User: The target is 50S ribosomal protein L6 from Bacteria candidate phyla.

Target sequence: MSRLGKMTVAIPEGVNVTLNGNSIFVKGPKGEITKCFPDRVSVKIEKKGIVVNRNDETKISNMNQGLLRSIINNMVIGVTQGYIKELVLEAREYKAQLDGTSLKLSLGFSNPVIMKAPDGIKFEVIDEKRVTVSGRDKDLVGQIAANIKKLRKWEPYVSKGIKFKGEKLRKKERKTGVGV

Starting minibinder: HDPDDFDFDAFTPSELRELVEALAFMMPSLKSAWEEFLAQGGKPEGAKRVLEEFYEQEADLRELLNQ

A model of the two together, with the target as the first chain:
Amino acid sequence: MSRLGKMTVAIPEGVNVTLNGNSIFVKGPKGEITKCFPDRVSVKIEKKGIVVNRNDETKISNMNQGLLRSIINNMVIGVTQGYIKELVLEAREYKAQLDGTSLKLSLGFSNPVIMKAPDGIKFEVIDEKRVTVSGRDKDLVGQIAANIKKLRKWEPYVSKGIKFKGEKLRKKERKTGVGV
Amino acid sequence: HDPDDFDFDAFTPSELRELVEALAFMMPSLKSAWEEFLAQGGKPEGAKRVLEEFYEQEADLRELLNQ
């Protein structure tokens, strides 16, 4: 899990990091992100980067240290390079269009689904079948992309639905509490 | 055990509750799922089920837990 070299997140040029209690604020060229972290871990800003420490030697604190370090790294990348998720609408009748900054999805329902882009999120559409979700906050990009995917869950028998681009070898989805 | 998958059975129920609560601080989508579970009468001991379901549906959680 955590190694000495993996406890630190480098701060690139153009990124400003501030701590306030259990909150870390990261600002860069593509915007700013704030995240909270649990009491089991602590964060310090040092000369070479952001250092994540744990408050005890328990298994959970060690895991929280690694998770927080990774989330902070994602924040730094997000405010510098940004994040993008691509979805593919796999059905002949499915269509995606932009309506201003909003995403309009024709998915075989009685009415199209209109999804507004929240602050920090940009939708793009390619060939009416591919949708990109981009932004500085990896968690928000992931959440929005997942919400789109859930509108038409994958149906293996007919190979229809919405999926993430580059999903490797299809494995069965585990559906807890749904017709299992 | 698949060495490429996170092993939820390696943790106690108490540890899994602490994990879901820590992740909820840091991931809004999991926070929403956890809060909904609790609001519908779910017990904190059900943290494993919530984590497993979210893990199967969300690549971001899989990336975080398996790095």

Model: All structures here are predicted, and every verdict on binding is computed from their interfaces, not measured.

User: What does Glu15Ser do in the binder's first helix?

Model: Glu15 rests against the target's Ile60. With serine, predicted affinity decreases, so the starting design stays. The mutant cannot be placed on the target with confidence, which leaves its contacts unknown. Serine may lack the reach or the negative charge this position needs.

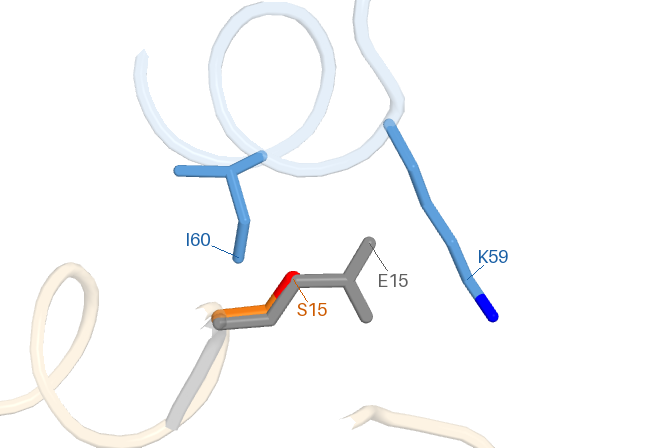
Glu15Ser is overlaid on the earlier design's pose near target Lys59 and Ile60, with the old side chain gray, the new one orange and target residues blue. Here and below, any dashes link polar atoms that lie close in one sampled model; the text counts only contacts that most of the models share.

User: What about Glu58Asn?

Model: This loop glutamate only grazes the target's Ala146. The mutant outperforms the start in silico and becomes the best design so far. Asn58 has no consistent partner, binder Asp60 now lies near the like-charged target Asp139, and binder Leu64 loses contact with target Leu67. These shifts do not explain the gain, though shedding a negative charge from an acidic stretch of the binder may help.

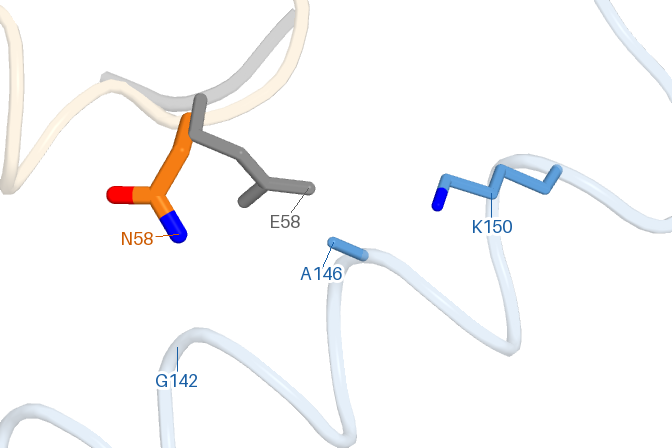
Glu58Asn is shown with target Gly142, Ala146 and Lys150.

User: With Asn58 in place, how does Phe6Arg fare?

Model: Phe6, in the binder's opening loop, lies against Met63 on a target helix. The replacement is predicted to impair binding severely and is dropped. Arg6 finds no lasting contact. Binder Leu65 now touches target Met63, but binder Glu15, Glu18 and Phe25 lose contacts with target Lys59, Ile60 and Pro38, respectively. The aromatic ring probably anchors the loop on a nonpolar surface that suits a charged side chain poorly.

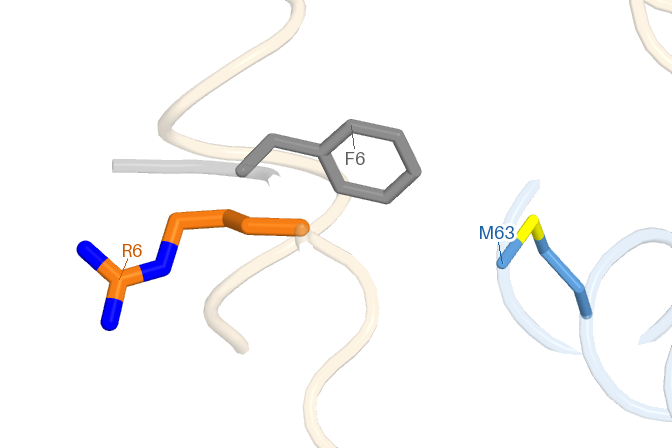
Phe6Arg is shown with target Met63.

User: And Phe25Met, in the first helix?

Model: Phe25 covers the target's Cys36, Phe37 and Pro38, where a strand runs into a loop. Predicted affinity increases with methionine, and Met25 joins Asn58 in the best design so far. It touches the same residues, so the contacts alone give no reason. A flexible hydrophobic chain may follow this surface more closely than a rigid ring.

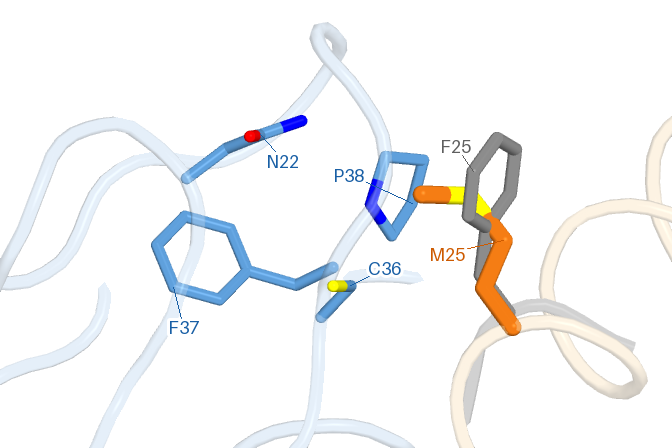
Phe25Met appears beside target Asn22, Cys36, Phe37 and Pro38.

User: What happens with Asp2Asn?

Model: Asp2 sits in the binder's opening loop with no regular target partner. The mutant is predicted to bind about as well as the best design so far, and Asp2 is retained. Asn2 is equally unengaged, which suggests that the charge here matters little.

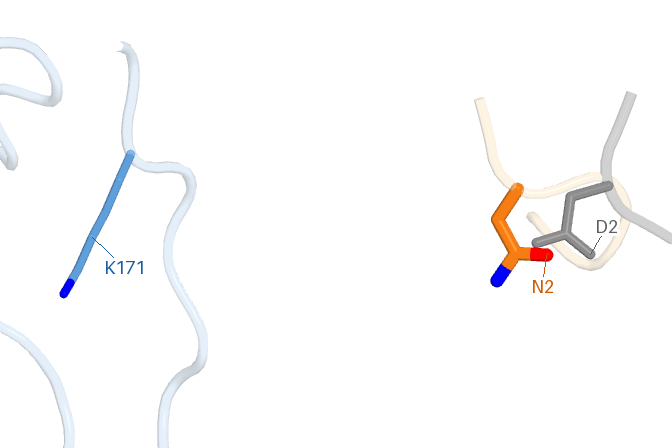
Asp2Asn is shown with target Lys171.

User: How does Met27Trp compare?

Model: Met27, in the loop after the binder's first helix, leans on target Asp139. Tryptophan is strongly disfavored by the calculation, so methionine stays. Trp27 still touches Asp139, but binder Asp60 loses its place beside target Lys138 and Asp139, while binder Leu65 meets target Leu67. The bulky ring may fit poorly here and disturb the seating of the binder's fourth helix.

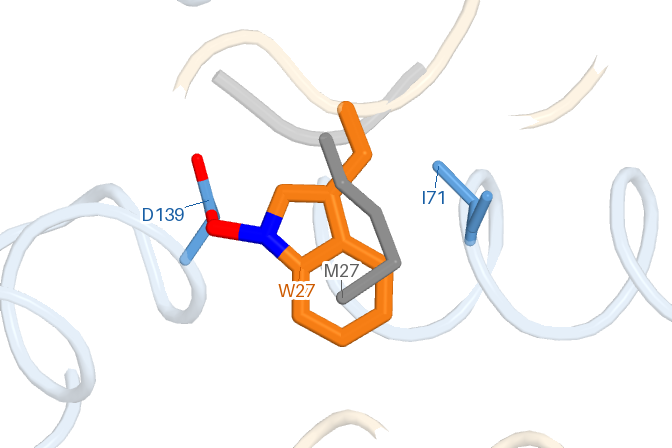
Met27Trp appears with target Ile71 and Asp139.

User: What about its neighbor, with Met26Phe?

Model: Met26, in the first helix, nestles against the target's Phe37, Leu68 and Ile71 and has a backbone hydrogen bond to target Lys35. This mutant underperforms the best design so far in silico and is set aside. Phe26 keeps all those contacts and adds target Pro38 and Leu67. Touching more residues need not mean fitting better, and this hydrophobic patch may accommodate a slender, flexible chain more easily.

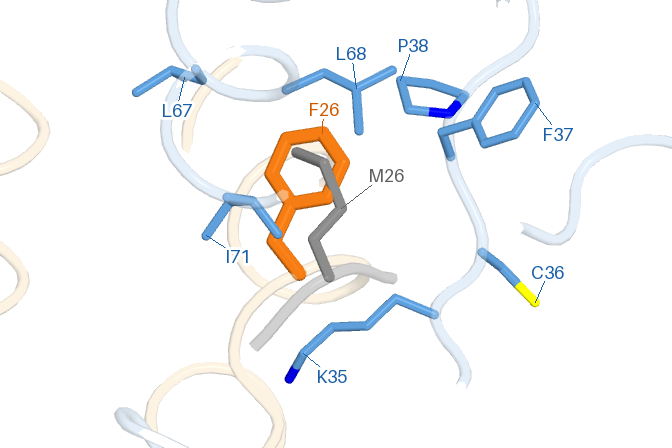
Met26Phe is shown among target Lys35, Cys36, Phe37, Pro38, Leu67, Leu68 and Ile71.

User: What does Ala59Pro do?

Model: Ala59 begins the binder's fourth helix and makes no persistent target contact. Predicted affinity is essentially unchanged, so alanine remains. Pro59 brushes target Lys85, binder Met26 and Leu65 pick up target Pro38 and Leu67, respectively, and binder Asp60 is no longer close to target Asp139. Proline is often tolerated at the start of a helix, which may account for the neutral result.

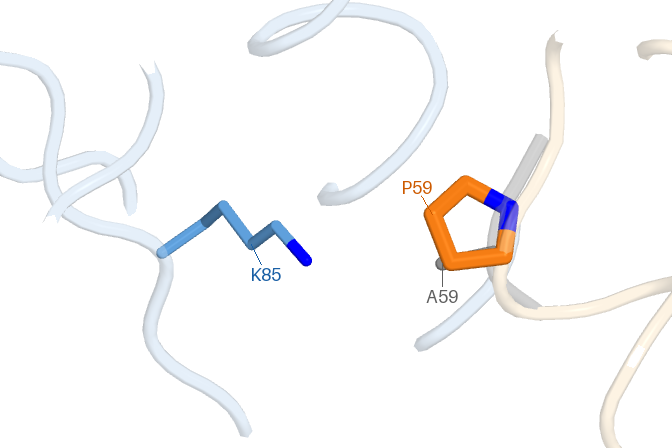
Ala59Pro is shown with target Lys85.

User: And Gln67Trp, at the binder's C terminus?

Model: Gln67 touches target Leu4 and forms hydrogen bonds to target Ser70 and the backbone of target Gly66. The mutant is predicted to bind worse and is not kept. Trp67 merely skims Ser70, and both hydrogen bonds are gone. Glutamine's small amide, which can both donate and accept hydrogen bonds, probably matches this polar spot in a way the large indole cannot.

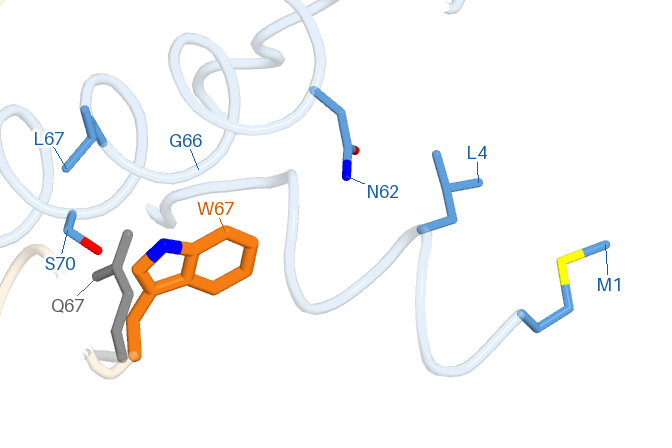
Gln67Trp appears with target residues including Leu4, Gly66 and Ser70.

User: How does Glu63Arg fare in the fourth helix?

Model: Glu63 forms a salt bridge with target Lys138. The calculation shows no clear preference, and the best design so far keeps glutamate. Arg63 puts a positive charge near that lysine, so the contacts do not explain the even result. An exposed salt bridge may contribute little when water competes for both partners.

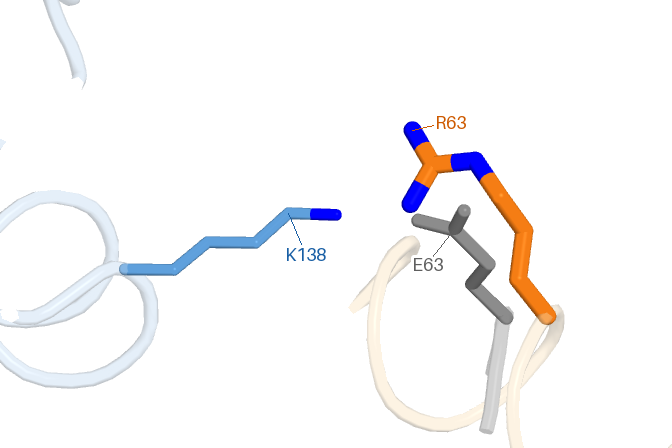
Glu63Arg is shown beside target Lys138.

User: What happens with Met25Gln?

Model: Met25 spans the target's Cys36, Phe37 and Pro38. Glutamine is predicted to impair binding, so Met25 stays. Gln25 holds on to Pro38 alone. It resembles methionine in length, yet only methionine and phenylalanine cover the whole patch, which suggests that nonpolar character matters here.

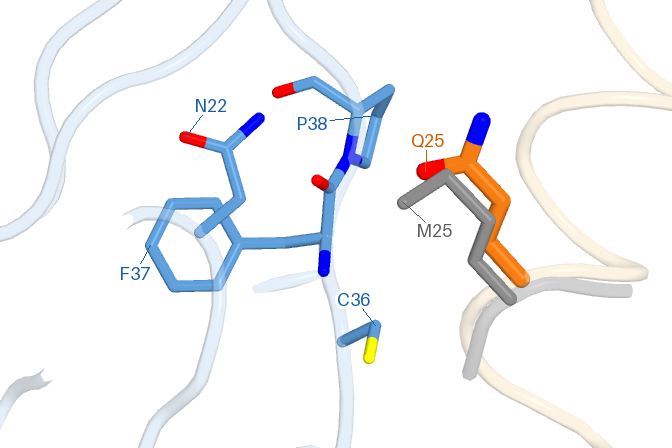
Met25Gln appears with target Asn22, Cys36, Phe37 and Pro38.

User: What about Leu64Phe?

Model: Leu64, in the binder's fourth helix, sits against target Ile71. Predicted affinity decreases sharply, and leucine is retained. Phe64 lies against target Gly66 and Leu67 instead. Binder Glu63 loses its salt bridge to target Lys138, and binder Gln67 its hydrogen bond to Gly66. Binder Asp60 also leaves target Asp139, while binder Met26 gains target Pro38. The ring probably cannot fit where leucine does and displaces this end of the binder.

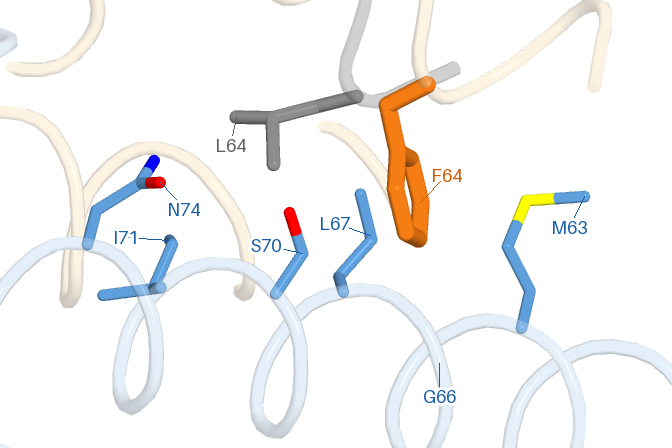
Leu64Phe is shown among target Met63, Gly66, Leu67, Ser70, Ile71 and Asn74.

User: How does Glu15Lys compare?

Model: In the best design so far, Glu15 touches target Ile60 and forms a salt bridge with target Lys59. Lysine is disfavored by the calculation and is not adopted. The bridge disappears and Lys15 hardly reaches Ile60. Binder Ala10 loses its backbone hydrogen bond to Lys59 and binder Glu18 its contact with Ile60, though binder Met26 gains target Pro38. Since serine also underperforms in silico, the missing negative charge beside Lys59 is a plausible common cause.

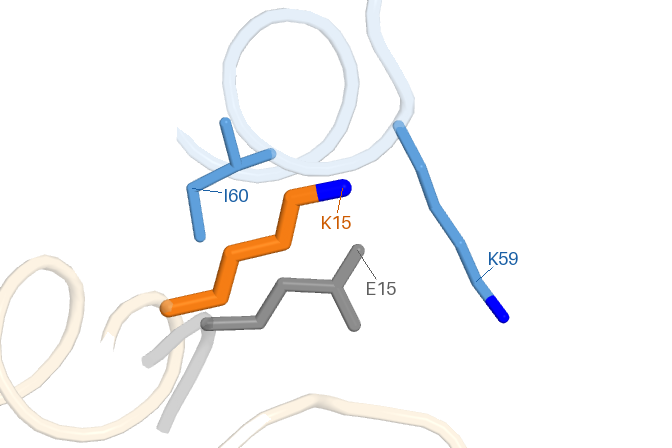
Glu15Lys appears beside target Lys59 and Ile60.

User: And Met27His?

Model: Met27 rests on target Asp139 from its loop. The histidine mutant is predicted to bind worse, leaving the best design so far unchanged. His27 keeps the contact and adds a hydrogen bond to Asp139, and binder Met26 gains target Pro38, so the contacts do not account for the decline. Taken with tryptophan, the result suggests that rigid rings suit this spot less than a flexible chain, with the larger ring costing more.

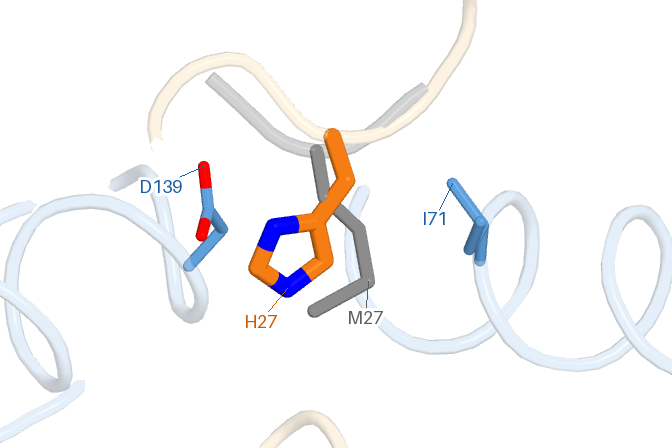
Met27His is shown with target Ile71 and Asp139.

User: What does Phe54Met do in the third helix?

Model: Phe54 makes only glancing contact with target Gln143. The replacement is predicted to improve binding and is carried forward. Met54 has no stable target contact itself, but binder Pro28 now meets target Asp137 and Leu140, and binder Asn58 forms a hydrogen bond to target Asp139. The benefit is probably indirect, with methionine letting nearby parts of the binder settle closer to the target.

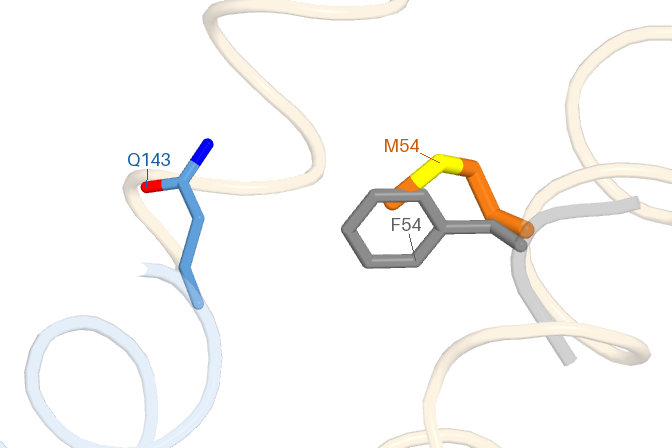
Phe54Met is shown with target Gln143.

User: Which design ranks highest overall?

Model: The one combining Phe25Met, Phe54Met and Glu58Asn. It is predicted to bind far better than the start, and its interface is modelled with confidence.

Its sequence: HDPDDFDFDAFTPSELRELVEALAMMMPSLKSAWEEFLAQGGKPEGAKRVLEEMYEQNADLRELLNQ

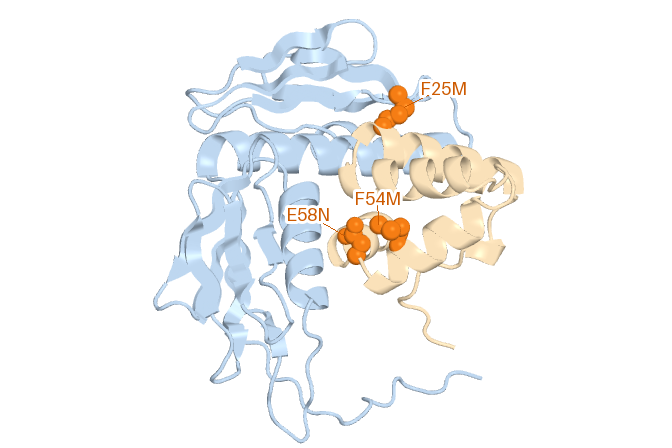
The whole complex shows the target in pale blue and the binder in pale orange, with binder Met25, Met54 and Asn58 as orange spheres.

User: What does this target want from a binder?

Model: The predictions favor a hydrophobic center built from flexible or modestly sized side chains: binder Met25 on target Cys36, Phe37 and Pro38, binder Met26 on target Leu68 and Ile71, and binder Leu64 on Ile71. They also favor keeping binder Phe6 on target Met63. Binder Phe11, Leu19 and Leu23 extend that nonpolar surface, though no mutant tests them.

Around this center, they favor an acidic residue at binder position 15 for target Lys59, and glutamine at 67 for hydrogen bonds to target Gly66 and Ser70. Facing the target's Asp137 to Gln143 stretch, the preferred binder residues are methionine at 27 and 54 and a neutral asparagine at 58. Binder positions 2, 59 and 63 tolerate the replacements tried.

The calculation disfavors aromatic rings at binder positions 26, 27, 64 and 67, arginine at 6, a polar amide at 25, and loss of the negative charge at 15, even where a replacement adds contacts.